Self-test: reading mutations at a minibinder interface

The target is a stress-response A/B barrel domain-containing protein from Bacteria.

Target sequence: MSIRHIVMWKLGTDSAEEKLAQAEEMRVALEGLNGVVPSLRSLTVRPNALFVGANFDVVLDSTFDDAEGLAAYASHPAHEEAAQVIKKYAVERTAVDYEL

Starting binder sequence: SNQERAAKELFLKYYNDEKQGKALKNIFKKIGVSFDDFKNSILSGNIEEQKSGEFKSKLMSVYDGASSDEKEIIIDFILVLNDV

Computed backbone of the complex, before any changes:
Amino acid sequence: MSIRHIVMWKLGTDSAEEKLAQAEEMRVALEGLNGVVPSLRSLTVRPNALFVGANFDVVLDSTFDDAEGLAAYASHPAHEEAAQVIKKYAVERTAVDYEL
Amino acid sequence: SNQERAAKELFLKYYNDEKQGKALKNIFKKIGVSFDDFKNSILSGNIEEQKSGEFKSKLMSVYDGASSDEKEIIIDFILVLNDV
């Protein structure tokens, strides 16, 4: 059962310019997991484009073959390294995991 | 937080079921982590250690040899504790 893992973060800064810079650093760290984490089928990160301040600031969109693959991703050492970048900037998280 | 609440609800779901509660405790025996410390952390909402890569890696390290009940529990806890 294929899984789509969507995560959104709110960043701690009120500066739109800093939000874009921080989102780019997060994008580089997270998209760098493609081809490194074996169970990760696809992962993209994009900044929020509209209603800055009202919308969440960054979205991760990823896919896995099943929940086991998502768990392997969540526990992978490379994921832990990338997660430190998110932890540096993010103050709120929401997620949806759904079947494809 | 929503994550702290979700982790507590997941713990209680498994802990309160006789069969799954035994599987949950057996996982902690296998990874050499105090079950009582885990229980107290989850129930109090102090989950920062459980969100660490080290803890998640310990759970995943026993996954391949685990029973069906243990596998379900391991996946659910890794996922509920995920930040990314």

No laboratory measurements stand behind what follows: the structures and the binding effects alike are computational predictions.

Take the starting binder as the working design. The first candidate is K71R, on the binder's helix 6. K71 has no steady contact with the target, and the mutation swaps one positively charged side chain for another. Does K71R sacrifice predicted binding strength?

Result: No, predicted strength is preserved, at about the same level. R71 has no steady target contact either. A conserved charge at a position that does not touch the target probably gives little reason for change. The working design stays as it was.

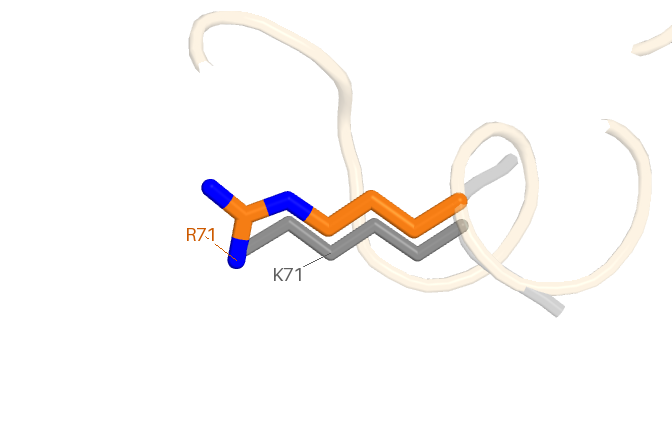
K71R in close-up, with the old side chain in gray and the new one in orange; no target residue, which would be blue, is close enough to be drawn. In every panel, a dashed line is a polar contact in that particular model; the text counts only contacts that most of the models share.

The next candidate is I75Y, also on helix 6. The binder's I75 packs against the target's A67, E68 and A71, all on a target helix. Tyrosine is larger, aromatic and carries a hydroxyl group. Does I75Y improve predicted binding, or is it a liability?

Result: It's a large liability, by prediction. The modelled complex is too uncertain for Y75's contacts to be read. The bigger side chain may simply not fit where isoleucine did. I75 stays in the working design.

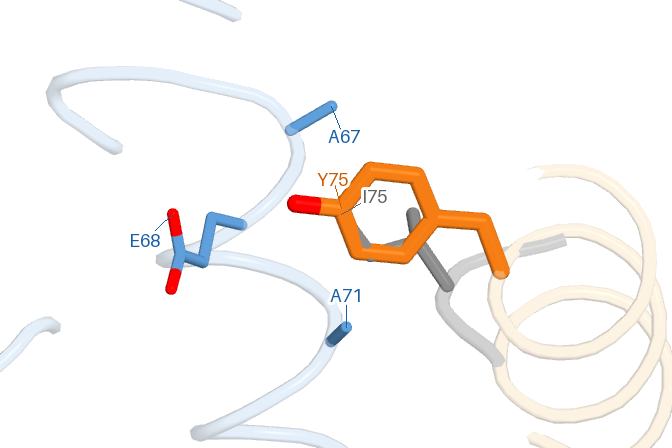
I75Y in close-up, with the target's A67, E68 and A71.

This candidate combines E9K/V84I. The binder's E9, on helix 1, has no steady target contact. V84, the last residue of the chain, hydrogen-bonds through its backbone to the target's H5 and packs on W9, H79 and A83. Is the E9K/V84I candidate predicted to bind better or worse than the working design?

Result: Better; predicted binding improves. K9 still has no steady contact. I84 keeps all of the earlier contacts, adds a backbone hydrogen bond to Y73, and also packs on L30, A82 and I86. The larger hydrophobic side chain may help by covering more of the target, but the two mutations were not separated, so neither earns the credit alone. Both are carried forward.

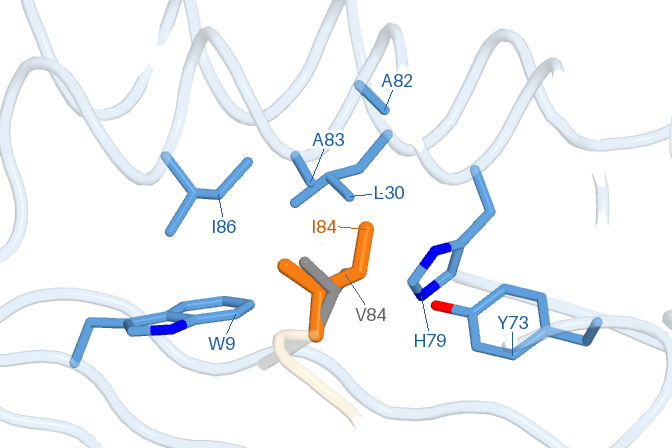
V84I in close-up, with the target's W9, L30, Y73, H79, A82, A83 and I86.

Next comes I78L/I84L. The binder's I78, on helix 6, packs on the target's A71 and S75, while I84 makes the contacts just described. Both mutations keep the side chain hydrophobic and the same size but change where it branches. Briefly: I78L/I84L and predicted binding?

Result: Impairs it, by a large predicted margin. The model gives no dependable placement for either leucine, so there are no new contacts to interpret. Side-chain shape may matter here as well as greasiness, though the pair does not show at which position. The working design is unchanged.

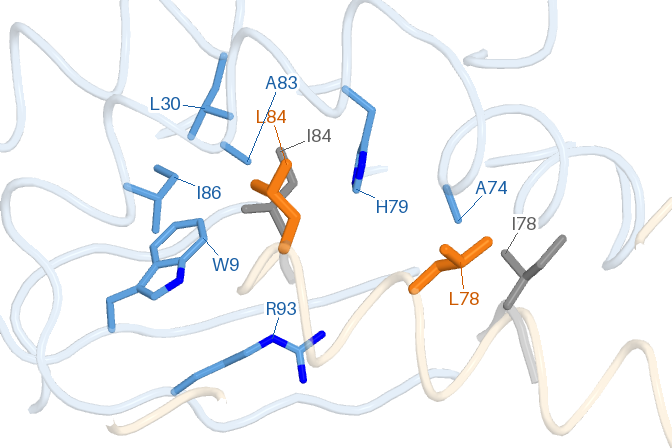
I78L and I84L in close-up, with the target's W9, L30, A74, H79, A83, I86 and R93.

The candidate is now Y63A/D83R. The binder's Y63, on helix 5, packs on the target's E68 and hydrogen-bonds to it. D83, in the loop at the chain's end, makes a backbone hydrogen bond to R93. For my report I need a short answer, if you would be so kind: what is the expected effect of Y63A/D83R on binding?

Result: Expected to diminish binding greatly. The predicted complex is not trustworthy enough to show what A63 and R83 touch. Alanine cannot replace tyrosine's hydrogen bond, which may be part of the loss, but the share due to D83R is unknown. Neither mutation is kept.

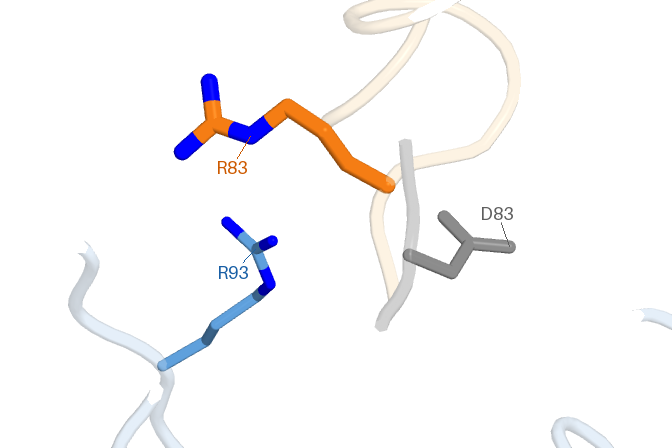
D83R in close-up, with the target's R93.

Consider M60Q/I75V. The binder's M60, on helix 5, packs on the target's A71, A72 and S75; I75 packs on A67, E68 and A71. One mutation brings in a polar amide, and the other trims a hydrophobic side chain. Does M60Q/I75V sacrifice predicted binding strength?

Result: Yes, much of the predicted strength is sacrificed. No reliable contacts can be assigned to Q60 or V75. A polar side chain in place of methionine probably suits the alanines poorly, yet the smaller V75 could also contribute. The working design keeps M60 and I75.

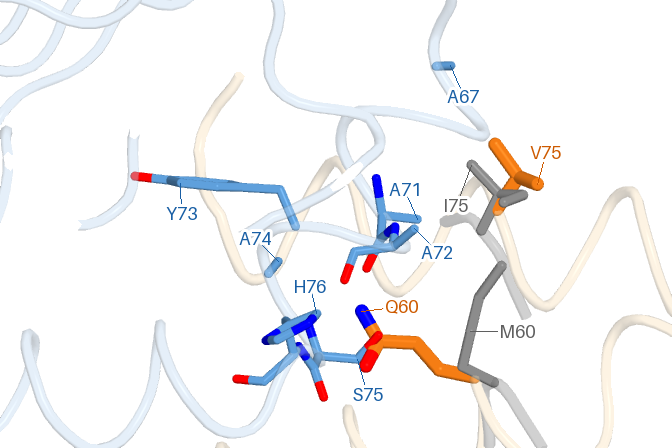
M60Q and I75V laid onto the earlier design's pose, with the target's A67, A71, A72, Y73, A74, S75 and H76.

Now M60W alone. The same methionine, with the same contacts to the target's A71, A72 and S75, gives way to a large aromatic side chain. Does M60W improve predicted binding, or is it a liability?

Result: It's a liability; predicted binding is plainly worse. W60 packs on E68, A71 and A72 and hydrogen-bonds to S75, so its own contacts look respectable. Elsewhere, the binder's G53 loses its backbone hydrogen bond to E80, S57 its bond to the backbone of S75, and N82 its bond to H79, while I84 gains a backbone bond to R93. The bulk of tryptophan may disturb its neighbors. M60 remains.

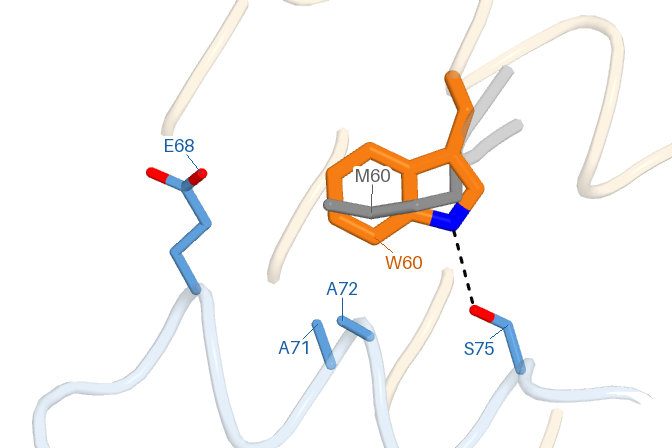
M60W in close-up, with the target's E68, A71, A72 and S75.

The candidate Y63W/I75Q changes two positions already seen. The binder's Y63 packs on and hydrogen-bonds to the target's E68, and I75 packs on A67, E68 and A71. I'm deciding whether to order the Y63W/I75Q variant of this binder. Is it predicted to bind the target better or worse than the working design?

Result: Worse; predicted binding drops sharply. The model cannot place W63 or Q75 with confidence. Glutamine's polar amide is probably a poor match for the alanines around I75, but the effect of Y63W cannot be separated from it. The working design stands.

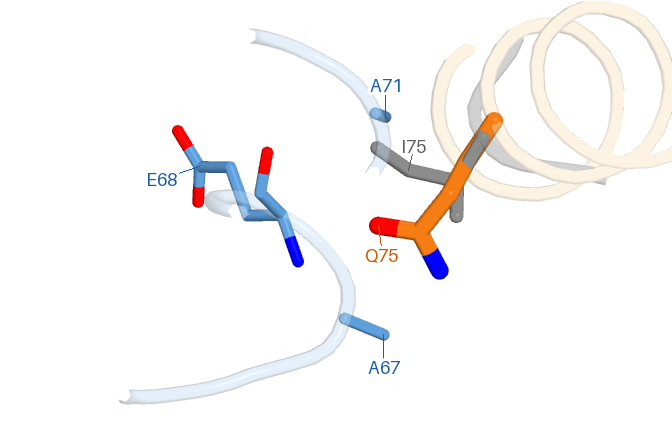
I75Q in close-up, with the target's A67, E68 and A71.

Next is N82R, in the loop after helix 6. The binder's N82 packs on the target's A74 and hydrogen-bonds to H79. Arginine is longer and positively charged, and the target has both R93 and D97 nearby. Briefly: N82R and predicted binding?

Result: Improves it, by a large predicted margin. R82 still packs on A74 and forms a salt bridge with D97, despite sitting near the like-charged R93. The neighboring I84 shifts its contacts: it loses its backbone bond to H5 and its packing on W9 and L30, and gains a backbone bond to R93. The new pairing of opposite charges is the likeliest reason for the gain. N82R joins the working design.

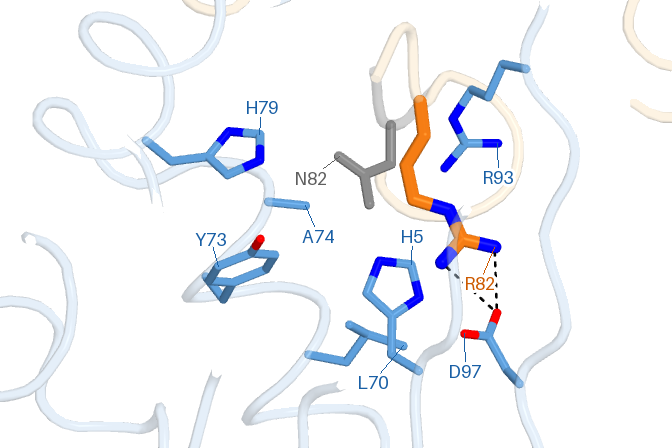
N82R in close-up, with the target's H5, L70, Y73, A74, H79, R93 and D97.

The candidate G53R puts a long, positively charged side chain on helix 5. The binder's G53 has only a slight contact with the target's E80, a negatively charged residue. For my report I need a short answer, if you would be so kind: what is the expected effect of G53R on binding?

Result: Expected to diminish binding greatly. R53 does pack on E80, but it also comes close to the like-charged K87, which may count against it. Other binder residues shift too: E49 gains a salt bridge with K87, R82 gains a hydrogen bond to H5, and D64 comes near the like-charged E68, while K56 and M60 lose their packing on S75. G53 is retained.

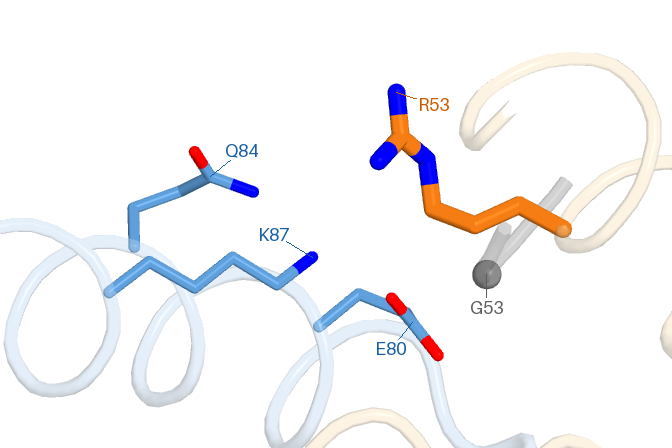
G53R in close-up, with the target's E80, Q84 and K87.

Now I84V, at the end of the chain. In the present working design, the binder's I84 packs on the target's H79, A83, I86 and K87, with a backbone hydrogen bond to R93. Valine is slightly smaller but still hydrophobic. Does I84V sacrifice predicted binding strength?

Result: No, predicted strength is preserved, at about the same level. V84 keeps the bond to R93 and the packing on A83, I86 and K87, losing only H79. The similar size and hydrophobic character probably explain the small effect. I84 stays in place.

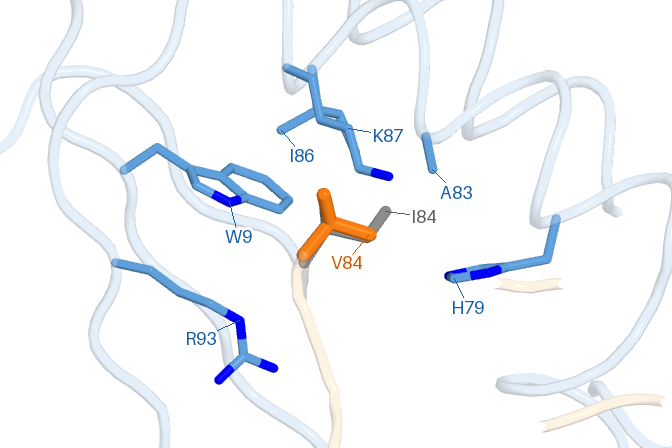
I84V in close-up, with the target's W9, H79, A83, I86, K87 and R93.

Here the candidate is Y63M/L79V. The binder's Y63 packs on and hydrogen-bonds to the target's E68; L79, on helix 6, packs on L70 and A71. Both replacements are hydrophobic. Does Y63M/L79V improve predicted binding, or is it a liability?

Result: It's a large liability, by prediction. M63 still packs on E68 but has lost the hydrogen bond, which may matter. V79 still packs on L70 and A71. Nearby, the binder's M60 gains packing on A71 and R82 loses its packing on A74. The two mutations are not separated, so the blame stays shared. The working design keeps both original residues.

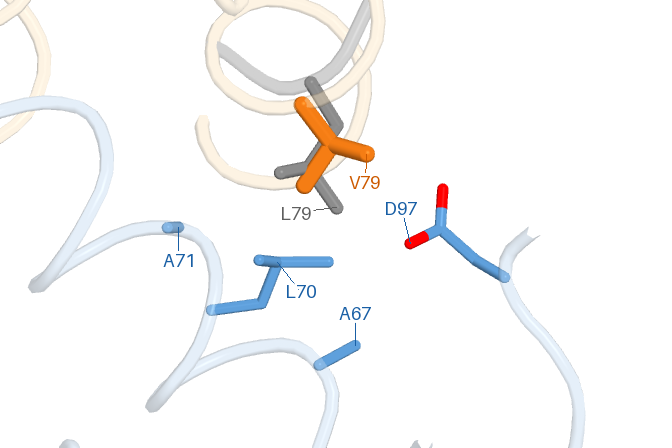
L79V in close-up, with the target's A67, L70, A71 and D97.

The candidate R82Y returns to the loop. The binder's R82 packs on the target's A74, forms a salt bridge with D97 and lies near the like-charged R93. Tyrosine brings an aromatic ring without the positive charge. I'm deciding whether to order the R82Y variant of this binder. Is it predicted to bind the target better or worse than the working design?

Result: Worse; predicted binding drops sharply. Y82 packs on H5 instead, and the contacts with A74 and D97 are gone. The binder's M60 also loses its packing on S75. Losing the charge that pairs with D97 is the likeliest reason. R82 is kept.

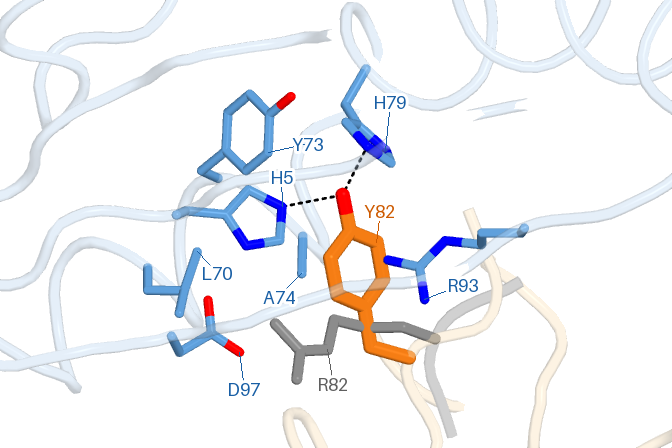
R82Y in close-up, with the target's H5, L70, Y73, A74, H79, R93 and D97.

Next, I78K on helix 6. The binder's I78 packs on the target's A71 and S75, and lysine replaces its hydrophobic side chain with a charged one. Briefly: I78K and predicted binding?

Result: Impairs it, by a large predicted margin. The computed complex is too unsettled to say what K78 touches. A positive charge probably fits badly where a hydrophobic side chain packed against alanine. I78 remains in the working design.

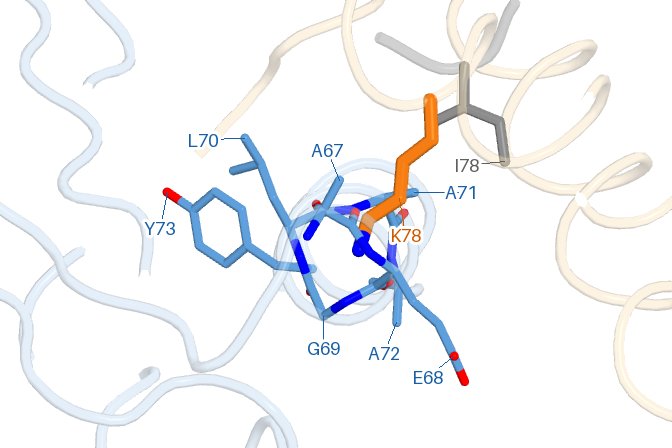
I78K laid onto the earlier design's pose, with the target's A67, E68, G69, L70, A71, A72 and Y73.

The candidate I75E/I84F pairs a new charge with a new aromatic ring. The binder's I75 packs on the target's A67, E68 and A71; I84 packs on H79, A83, I86 and K87 and keeps its backbone hydrogen bond to R93. For my report I need a short answer, if you would be so kind: what is the expected effect of I75E/I84F on binding?

Result: Expected to diminish binding greatly. Neither new side chain has contacts that can be read reliably. E75 would bring a negative charge toward the like-charged E68, a plausible problem, but F84 may also play a part. The working design is unchanged.

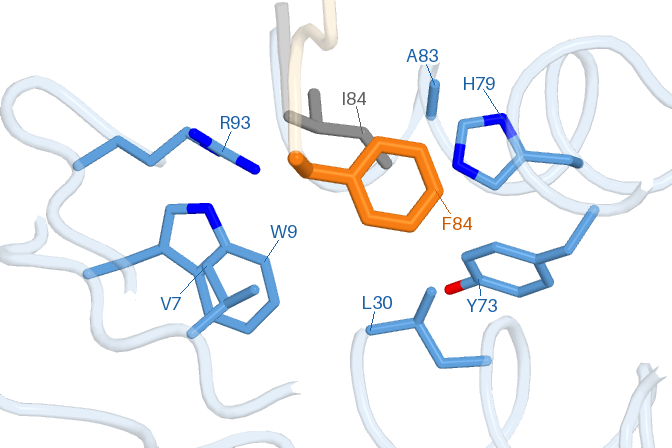
I84F in close-up, with the target's V7, W9, L30, Y73, H79, A83 and R93.

The candidate S57A/M60L alters two helix 5 positions. The binder's S57 only just reaches the target's S75, while M60 packs on A72 and S75. Alanine removes a hydroxyl group, and leucine keeps position 60 hydrophobic with a different shape. Does S57A/M60L sacrifice predicted binding strength?

Result: Yes, much of the predicted strength is sacrificed. A57 still has only a marginal contact with S75, and L60 keeps A72 but loses S75. Around them, the binder's Y63 loses its hydrogen bond to E68, I75 its packing on A71 and I78 its packing on S75, while D64 comes near the like-charged E68. Leucine's different shape may contribute, but the pair leaves that open. Neither mutation is adopted.

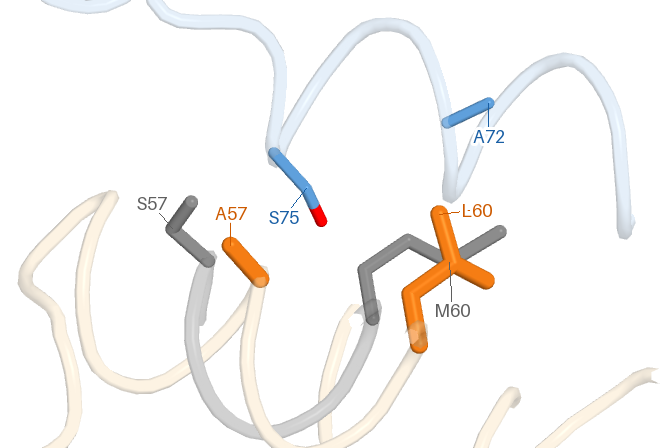
S57A and M60L in close-up, with the target's A72 and S75.

The best design by these predictions is therefore the working design with E9K, V84I and N82R, predicted to bind far more strongly than the starting binder.

Final binder sequence: SNQERAAKKLFLKYYNDEKQGKALKNIFKKIGVSFDDFKNSILSGNIEEQKSGEFKSKLMSVYDGASSDEKEIIIDFILVLRDI

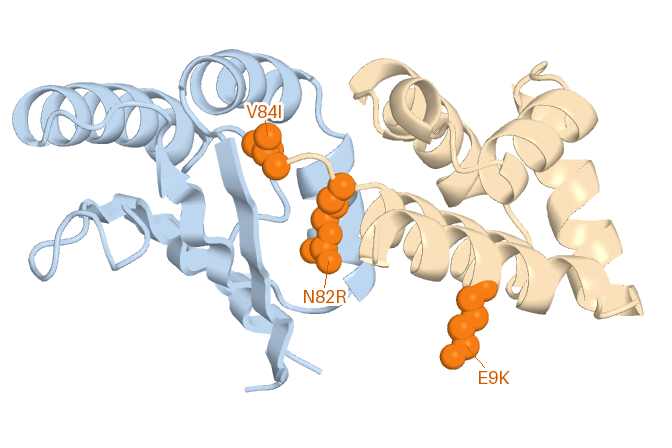
The whole final complex, with the target in pale blue, the binder in pale orange, and the side chains that differ from the start as orange spheres.

What does this target want from a binder? The predictions favor a hydrophobic face on helix 6 set against the target's alanine-rich helix. I75 and I78 are its clearest members: I75Y and I78K each fail badly alone, so large aromatic or charged replacements there look unwise. L79 packs beside them, but it was changed only together with Y63, so its own importance is unsettled.

On helix 5, the predictions favor methionine at position 60, since tryptophan alone is worse; glutamine and leucine appear only in losing pairs. Y63 combines packing with a hydrogen bond to the target's E68, and every candidate that replaces it does much worse, though always alongside another mutation. G53 is best left small, because arginine there is strongly disfavored.

The loop at the chain's end gives the clearest lesson. Position 82 favors a positively charged arginine that can pair with the target's D97: gaining it helps greatly, and replacing it with tyrosine costs greatly. Position 84 accepts isoleucine or valine about equally once R82 is present, while leucine and phenylalanine remain doubtful because they were tried only in pairs. D83 forms a salt bridge with the target's K87 in the final model, so reversing its charge looks risky, though that too is untested alone. Away from the interface, K71R changes little, and the separate effect of E9K is unknown.